# A minibinder against a MarR family regulator

A lone tryptophan stood out on the target, a MarR family winged helix-turn-helix transcriptional regulator from Bacteroidota, with three side chains of a 73-residue minibinder gathered around it. Nothing here was measured: structures and binding effects alike were predicted by computation.

Target sequence: MDPLDLTHTQFVLLCALAWLSRESDRVTQVDIANQGNADRMMVSKVLRTLEEKKFITRHEHPTDTRAKTIKLTPDGEMVLQKAIICVETVDLDFFNKLGTDLTTFNSTMAALIEQNTKEI

Starting binder: MRKKLIKVLKEFSEMAEEAYKKDGSEFSITAVTISNLLELMLILAGDDEEMHERLYEIAQPQQAKLLYYRSKQ

Computed backbone of the complex, before any changes:
Amino acid sequence: MDPLDLTHTQFVLLCALAWLSRESDRVTQVDIANQGNADRMMVSKVLRTLEEKKFITRHEHPTDTRAKTIKLTPDGEMVLQKAIICVETVDLDFFNKLGTDLTTFNSTMAALIEQNTKEI
Amino acid sequence: MRKKLIKVLKEFSEMAEEAYKKDGSEFSITAVTISNLLELMLILAGDDEEMHERLYEIAQPQQAKLLYYRSKQ
């Protein structure tokens, strides 16, 4: 993620924010920490960095004046979209080396997973 | 750590399979491939906690990527 100035953790938390924002205009730091399976202290530090980069903003929570809602900015959305495309391009380029063999590769892995998993 | 890794891999695998069923694109089959690789590595890692941490670092951005795509549907 270095070309886009995003760490893995910054990327993960921005994705969590985008997802949570689909259903709520009141996304909090706790909501983001829970969605990202992340330590609250670490999340607090990362969100502060994202705010300094102007990728998010903080707003007063409509029903809890001690909480802040967190929103993705247009710049934050843009950098996230670019990061997503970058990751997908790298992954696709790597696996396309197999061409049509990729289906067989997946079938073989699935068989090993099934035979080595006692319970699902 | 192991419980967190299992949860993320399950979520990633489910979203990847859903995406593949929907459109069969090169991007969706790539996600299925990565989920299979990570699951195999989890099996091979056994109780190795350092390996669980490294797999989580790989899995988490992959699951986050698919979550973002779901947010745009």
């Amino acid at each position: 993620m270095d070309p886009l100035d995003l760490t893995h953790t910054q990327f993960v938390l921005l994705c969590a924010l985008a997802w949570l924002s689909r259903e709520s205009d009141r996304v909090t730091q706790v909501d983001i920490a829970n969605q990202g399976n992340a330590d609250r202290m670490m999340v607090s530090k990362v969100l502060r960095t994202l705010e300094e980069k102007k990728f998010i903003t903080r707003h007063e929570h409509p029903t809890d004046t001690r909480a802040k809602t967190i929103k993705l900015t247009p710049d934050g959305e843009m950098v996230l979209q670019k990061a997503i495309i970058c990751v997908e391009t790298v992954d696709l380029d790597f696996f396309n080396k197999l061409g049509t063999d990729l289906t067989t590769f997946n079938s073989t892995m699935a068989a090993l997973i099934e035979q080595n998993t006692k319970e699902i | 750590m192991r419980k967190k890794l299992i949860k993320v891999l399950k979520e990633f695998s489910e979203m990847a399979e859903e995406a593949y069923k929907k459109d069969g694109s090169e991007f969706s089959i790539t996600a299925v491939t990565i989920s299979n690789l990570l699951e195999l590595m989890l099996i091979l890692a056994g109780d190795d906690e350092e390996m669980h941490e490294r797999l989580y670092e790989i899995a988490q951005p992959q699951q986050a990527k698919l979550l973002y795509y779901r947010s745009k549907q």

The binder's helix 3 ran from target His8 and Phe11 to that tryptophan, Trp19, passing the acidic Glu77, Glu88 and Asp91. Helix 2 covered a hydrophobic strip of the target formed by Phe95, Leu102, Phe105, Met109, Leu112 and Ile113, while helix 1 met only target Asn37. Each trial applied replacements chosen by a script to the baseline, meaning the best design so far.

## The rim of the interface

Trial 1 made Y69W in helix 3, where the tyrosine lay against target Ile84 and Glu88 and hydrogen-bonded to the latter. The replacement was predicted to be harmless but no gain, so the baseline stood. Tryptophan reproduced those contacts, suggesting that the larger ring had nothing more to reach.

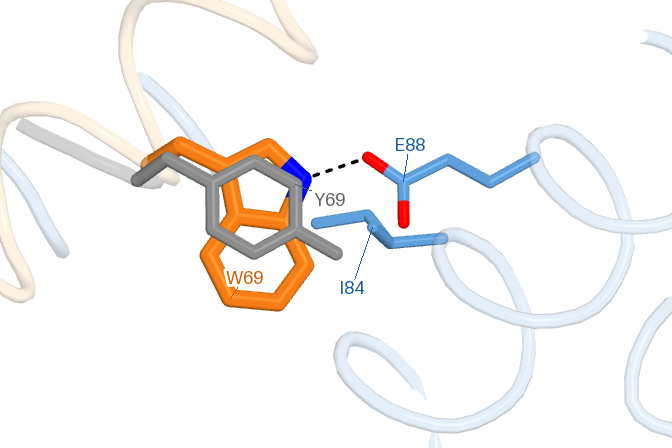
Y69W is shown beside target Ile84 and Glu88, with the old side chain gray, the new one orange and target residues blue. Dashes in these pictures mark polar contacts in a single prediction; the discussion ignores those that don't recur across predictions.

Trial 2 combined T33V and K72H. Binder Thr33 sat among target Phe95, Leu102 and Phe105 with a hydrogen bond to Asn106, and binder Lys72 formed a salt bridge with target Glu77. Predicted binding hardly moved, and neither was kept. Valine touched all four of threonine's neighbours without the hydrogen bond, while histidine only grazed Glu77. Both polar links seemed dispensable, although a new bridge from binder Lys65 to target Glu88 may have compensated.

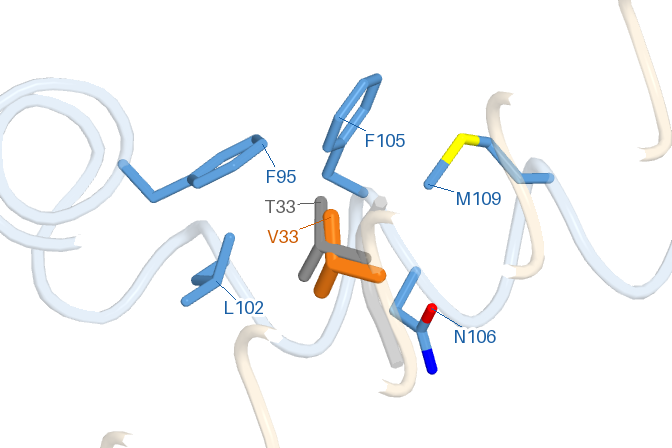
T33V is shown among target Phe95, Leu102, Phe105 and Asn106.

Trial 3 brought F27L, I43R and S71N. On the target, the phenylalanine had touched Glu88 and Leu92, the isoleucine Ile113 and Asn116, and the serine Trp19. This set was predicted to be very harmful. Leucine retained only Glu88, arginine hydrogen-bonded to the backbone of Asn116, and asparagine found no stable partner. Thinner packing at three sites probably added up, but their shares could not be separated.

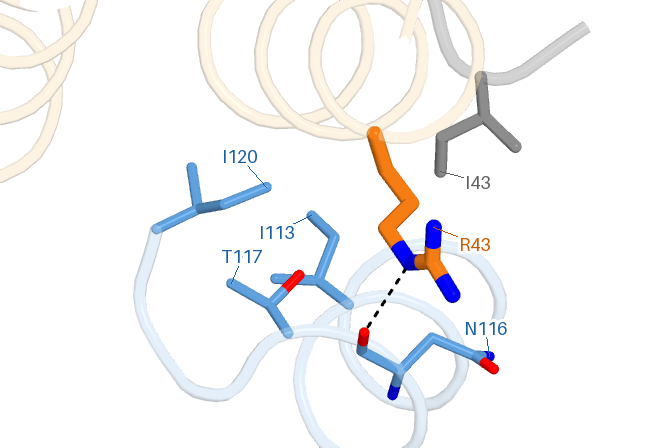
I43R is shown near target Ile113, Asn116, Thr117 and Ile120.

## Around the target's first helix

In trial 4, P61F replaced a helix 3 proline that rested on target His8, Phe11 and Val12. It was predicted to be helpful and entered the baseline. The ring reached from His8 and Phe11 across to target Val87, and binder Gln60 gained a hydrogen bond to His8. Phenylalanine probably filled the space between two target helices better, and removing a proline may also have steadied the binder's helix.

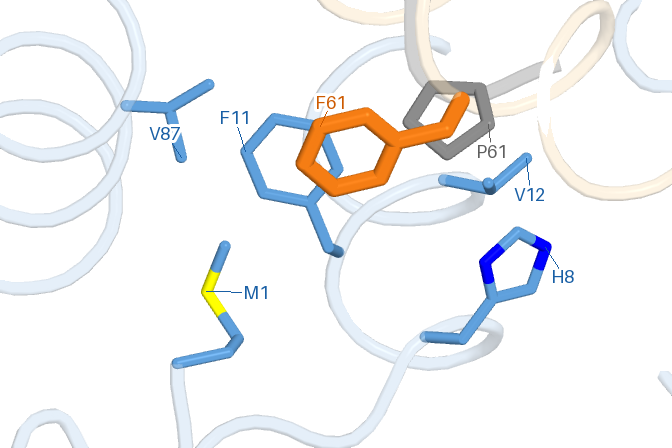
P61F is shown with target His8, Phe11, Val12 and Val87.

## Helix 2 and the body of the binder

Trial 5, M41A with M51I, changed two methionines that had no lasting contact with the target. The pair came out harmless in the prediction, leaving the baseline as it was. Neither new residue engaged the target either, which likely explained the indifference.

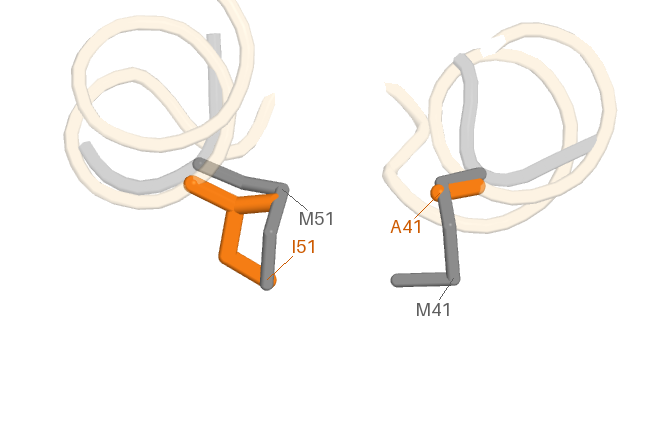
M41A and M51I are shown, with no target residue close enough to draw.

Trial 6 put I29K at a position leaning on target Leu102. The computed effect was neutral, and isoleucine stayed. Lysine still lay along Leu102 and added a hydrogen bond to target Thr103, perhaps too exposed to water to be worth much.

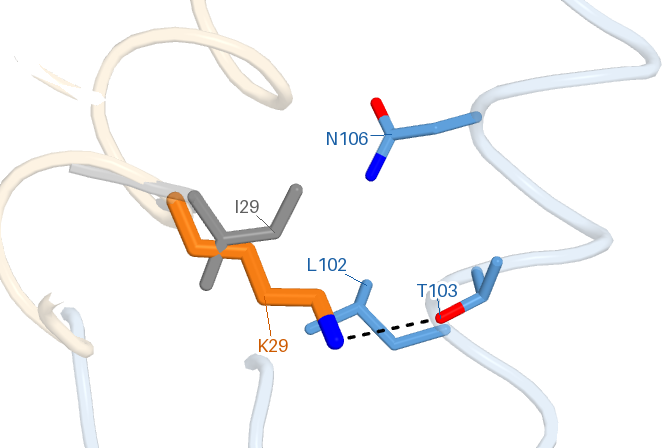
I29K is shown beside target Leu102, Thr103 and Asn106.

For trial 7, F27R altered the ring on target Glu88, and L40F the leucine nestled among target Met109, Leu112 and Ile113. Together they were predicted to be harmful. Arginine stayed against Glu88 without forming a salt bridge, and the new phenylalanine missed Met109. A flat ring may have fitted the strip less well than leucine, though either replacement could have been responsible.

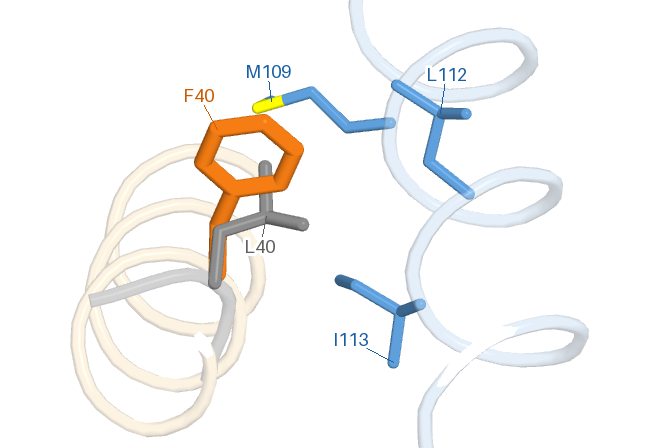
L40F is shown against target Met109, Leu112 and Ile113.

Trial 8 introduced K10R, T30I and E57K. Binder Lys10 had no stable target contact, Thr30 rested on target Phe95, and Glu57 just brushed target His8. The prediction found the trio helpful, and all three were carried forward. Ile30 spread over target Asp91, Leu92 and Phe95, Lys57 settled against His8, and Arg10 remained unengaged. Broader nonpolar coverage was a plausible cause, as was trading a negative charge for a positive one against a fairly acidic site.

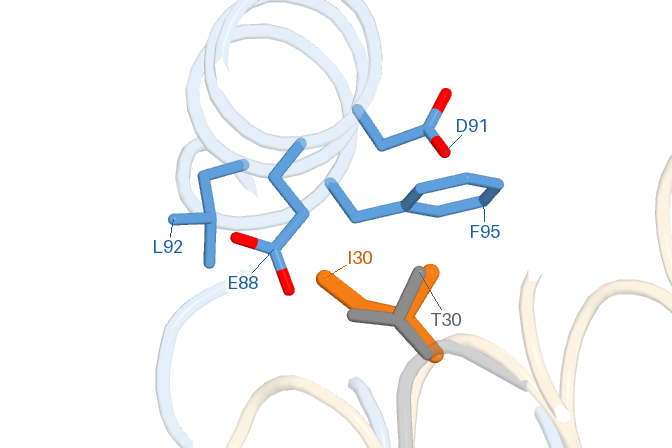
T30I is shown with target Glu88, Asp91, Leu92 and Phe95.

Trial 9 made L40A alone, changing the leucine that contacted target Met109, Leu112 and Ile113. That was predicted to be harmful. Alanine scarcely reached Met109 and Ile113, and binder Leu37 lost its own contact with Met109. This stretch of the strip apparently needed a side chain long enough to cover it.

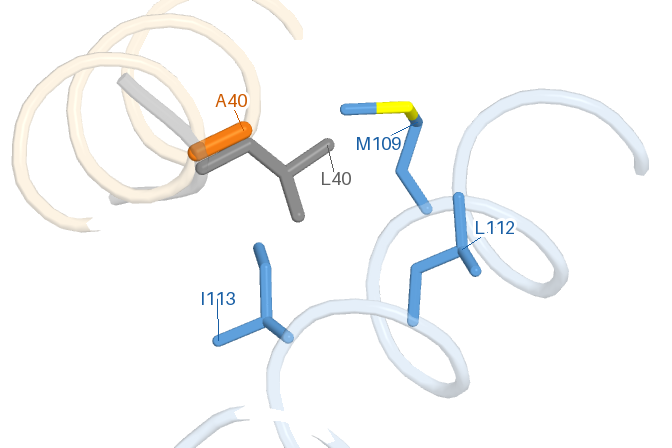
L40A is shown opposite target Met109, Leu112 and Ile113.

## Trp19 and the acidic patch

Trial 10 joined F27I, L67D and R70H. The phenylalanine had touched target Glu88, while the leucine and arginine both lay on target Trp19, the leucine also meeting Gln35. The modelled effect was harmful. Even so, Ile27 added target Leu92, Asp67 hydrogen-bonded to Gln35, and both helix 3 positions kept Trp19. These contacts did not readily explain the result, though a carboxylate against the indole may have been a poor substitute for leucine.

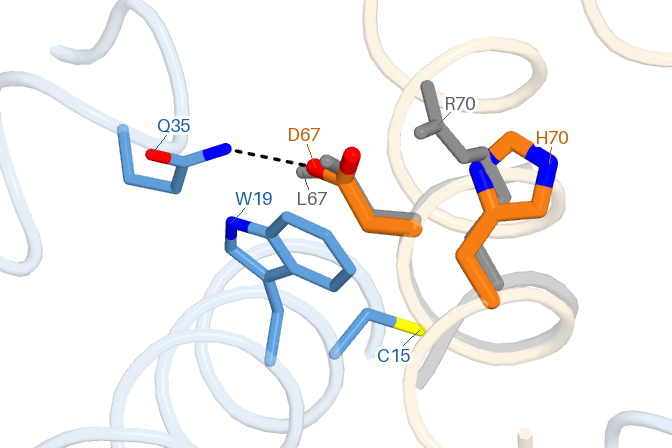
L67D and R70H are shown around target Cys15, Trp19 and Gln35.

Trial 11 comprised N36Q, K57R and Y68T. Binder Asn36 hydrogen-bonded to target Asn106 and touched Met109 and Ile113, while Lys57 lay on target His8. Binder Tyr68 sat among target Cys15, Ala18, Leu80 and Ile84, hydrogen-bonded to Glu77. The combination was predicted to be severely harmful. Gln36 kept its neighbours but lost the hydrogen bond, Arg57 stayed on His8 with an added backbone hydrogen bond, and Thr68 reached only Cys15 and Ile84. Vacating much of the tyrosine's pocket seemed the likeliest cost, although it was not tested alone.

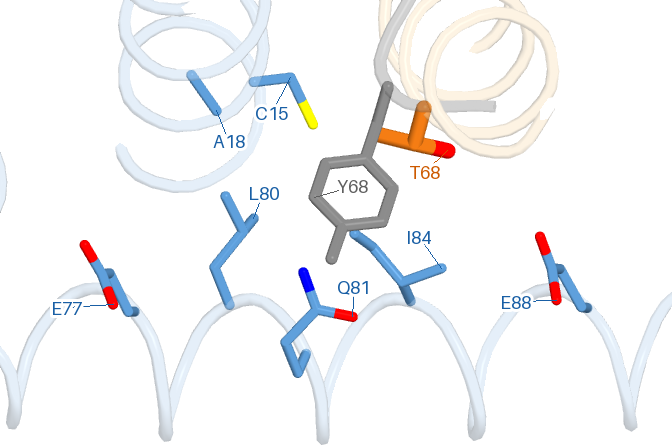
Y68T is shown among target Cys15, Ala18, Glu77, Leu80 and Ile84.

In trial 12, K65Y replaced a lysine that stretched over target Ile84 and Val87 to form a salt bridge with Asp91. By itself it was predicted to be very harmful. Tyrosine touched target Phe11, Ile84, Val87 and Glu88, but the bridge was gone. The added packing apparently could not make up for leaving the acidic patch without this positive partner.

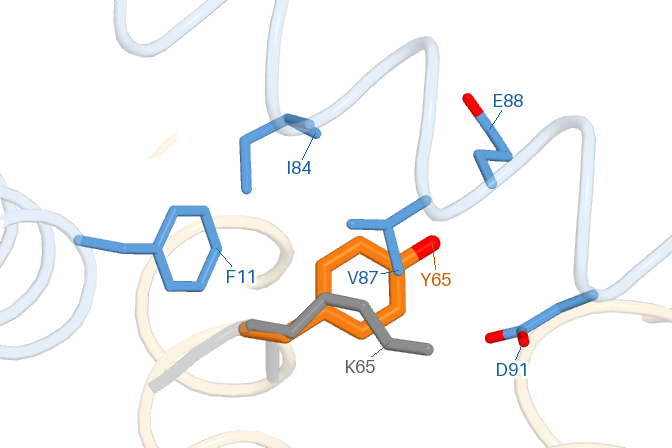
K65Y is shown with target Phe11, Ile84, Val87, Glu88 and Asp91.

## Beside target Leu92 and Phe95

Trial 13 made I30L, K57N and L67R. On the target, the isoleucine had covered Asp91, Leu92 and Phe95, the lysine His8, and the leucine Trp19 and Gln35. A harmful effect was predicted. Leu30 kept the same partners, though binder Ile34 came off Phe95. Asn57 nearly lost His8, and Arg67 held its contacts while bonding to the backbone of Gln35. Looser packing at Phe95 or His8 may have outweighed that new bond.

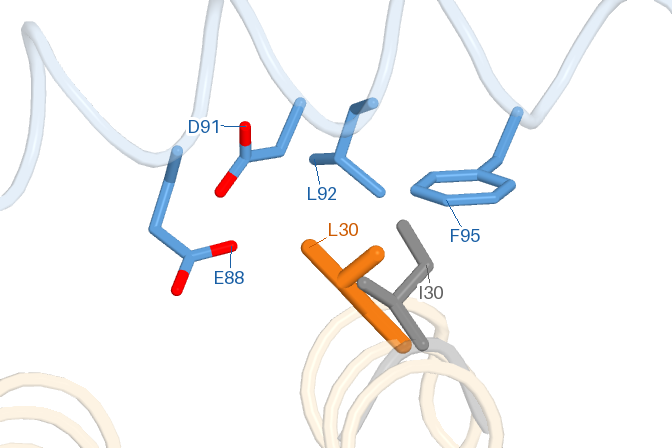
I30L is shown beside target Asp91, Leu92 and Phe95.

Trial 14 applied I30V alone to the same isoleucine on target Asp91, Leu92 and Phe95. It was predicted to be harmless, with no advantage to displace the baseline. Valine gave up Asp91 but held Leu92 and Phe95, suggesting that the two hydrophobic partners mattered more here.

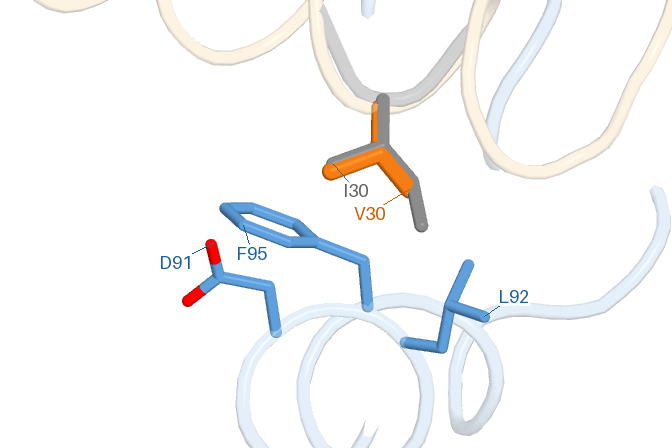
I30V is shown against target Asp91, Leu92 and Phe95.

Trial 15 grouped F27Q, V32I and K72Y. Binder Phe27 rested on target Glu88, Val32 skimmed target Asn106, and Lys72 paired with target Glu77. These were computed to be harmful together. Gln27 hardly reached Glu88, Ile32 stayed marginal, and Tyr72 had no lasting partner, while binder Tyr68 slipped from target Cys15 and Ala18. Since losing the Glu77 bridge had been tolerated in trial 2, the missing Phe27 ring or the disturbed tyrosine pocket seemed likelier causes.

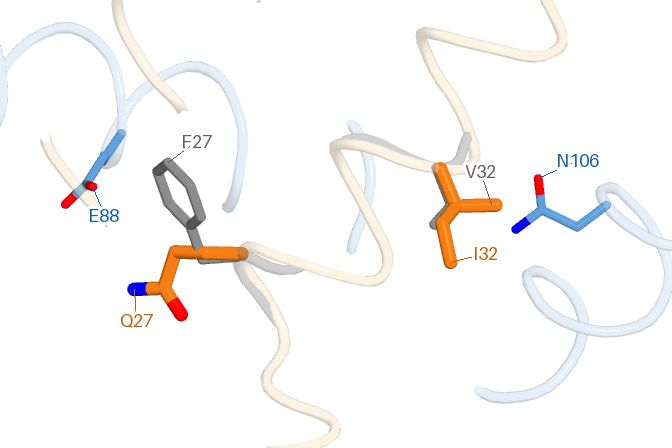
F27Q and V32I are shown with target Glu88 and Asn106.

## Across the two faces of the site

Trial 16 combined N36K, K57N and F61V. The asparagine had bonded to target Asn106 beside Met109 and Ile113, the lysine had touched target His8, and the ring had met target Met1, Phe11 and Val87 in this baseline. The predicted harm was large. Lys36 added target Ala110 but lost the hydrogen bond, Asn57 only grazed His8, and Val61 touched His8 and Phe11 without reaching Val87. Losing that span fitted the lesson of trial 4, though the other replacements may have contributed.

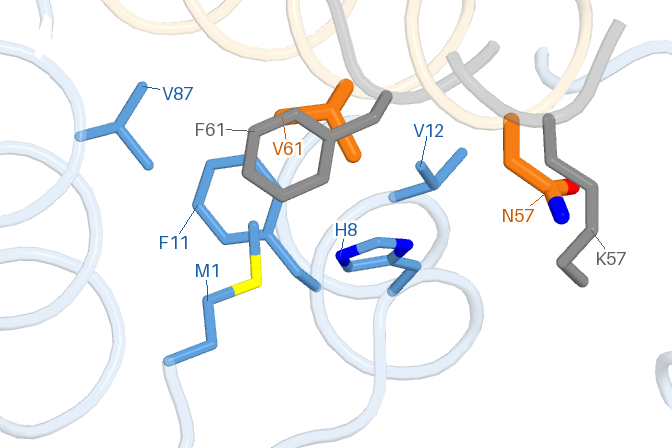
F61V and K57N are shown near target Met1, His8, Phe11 and Val87.

Trial 17 paired M15H, at a helix 1 position with no stable target contact, with E39Q, where the glutamate lay on target Ile113. The pair was predicted to be helpful and became part of the baseline. His15 joined the side chains around target Trp19, Gln39 extended to target Ile120, and binder Lys65 gained a second salt bridge, to target Glu88. The benefit could have come from covering more of the indole, from setting a neutral amide against two isoleucines, or from both.

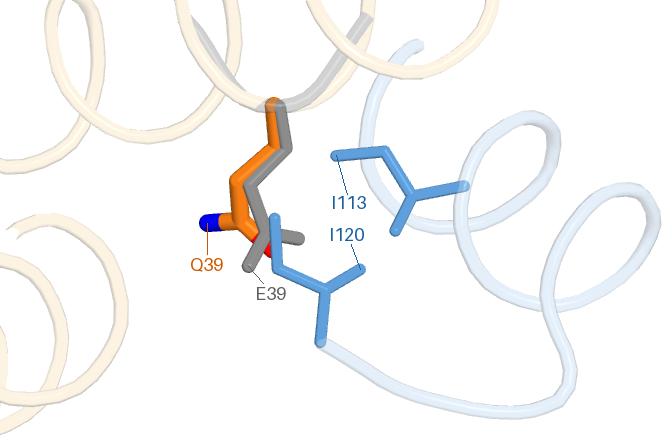
E39Q is shown beside target Ile113 and Ile120.

Trial 18 made Y56L, F61W and K65R. Binder Tyr56 hydrogen-bonded to the backbone of target Asn37, and Phe61 touched target His8, Phe11 and Val87. Binder Lys65 crossed target Phe11, Ile84 and Val87 to pair with Glu88 and Asp91. In the prediction, the set was harmful. Leu56 let go of the target, Trp61 lost His8, and Arg65 lost Phe11 and the Glu88 bridge. Conserving aromaticity and charge may not have conserved the fit, or the lost backbone bond may have been the main cost.

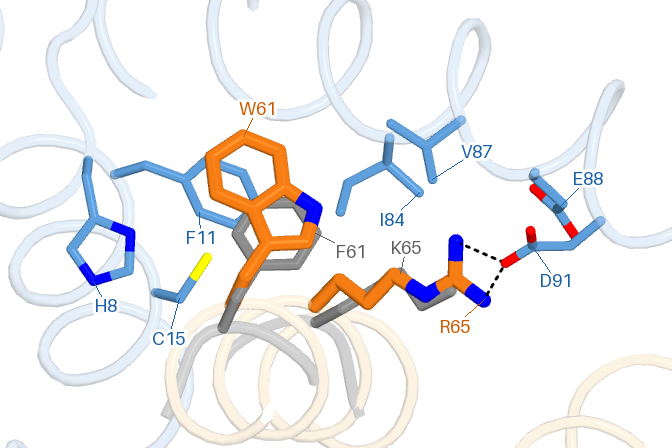
K65R and F61W are shown with target His8, Phe11, Val87, Glu88 and Asp91.

Trial 19 brought Y56H, Q62F and S71P. On the target, the tyrosine had bonded to the Asn37 backbone, the glutamine had brushed Asp91, and the serine had rested on Trp19. They were predicted to be strongly harmful. His56 made only glancing contact with target Asn37, as did Phe62 with target Val87 and Asp91, and Pro71 with target Arg22. Binder His15 also came off Trp19. Proline, which lacks a backbone amide hydrogen, may have distorted the end of helix 3, though its effect was not isolated.

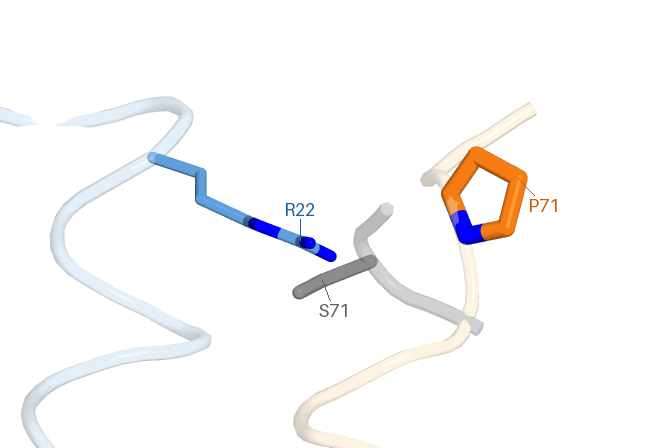
S71P is shown near target Arg22, with the old binder laid onto the new pose.

## The whole interface

The best design came from trial 17 and carried K10R, M15H, T30I, E39Q, E57K and P61F. It was predicted to be far better than the starting binder, with a confidently modelled interface.

Final binder: MRKKLIKVLREFSEHAEEAYKKDGSEFSIIAVTISNLLQLMLILAGDDEEMHERLYKIAQFQQAKLLYYRSKQ

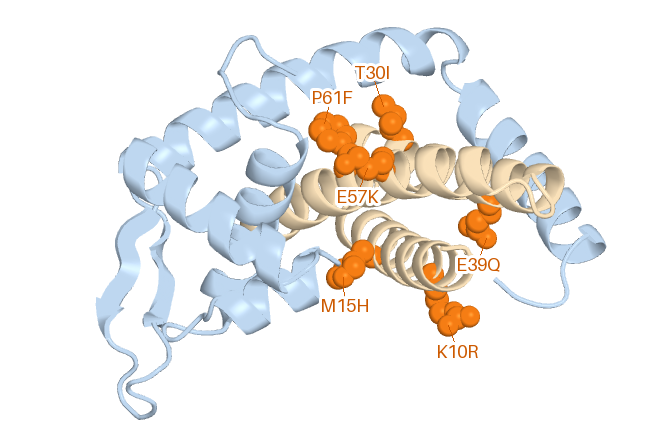
The final complex is shown with the target pale blue, the binder pale orange and side chains that differ from the start as orange spheres.

On helix 3, the predictions most clearly favored phenylalanine at binder position 61, spanning target Phe11 and Val87, and lysine at 65, facing target Glu88 and Asp91. On helix 2 they favored leucine at 40 against target Met109, Leu112 and Ile113, with isoleucine or valine at 30 over target Leu92 and Phe95.

Grouped replacements gave less direct support to binder Tyr68 in its pocket, Phe27 on target Glu88, Lys57 on target His8 and neutral Gln39 by target Ile120. The same held for the hydrogen bonds of binder Asn36 and Tyr56, and for binder His15, Leu67 and Ser71 around target Trp19.

The predictions argued against shortening the large nonpolar anchors, putting an aromatic ring in place of the charge at 65 and, more tentatively, placing a carboxylate or proline beside Trp19. Extra hydrogen bonds at the rim offered little by themselves: the favored designs covered the target's hydrophobic surfaces closely while keeping a lysine at its acidic patch.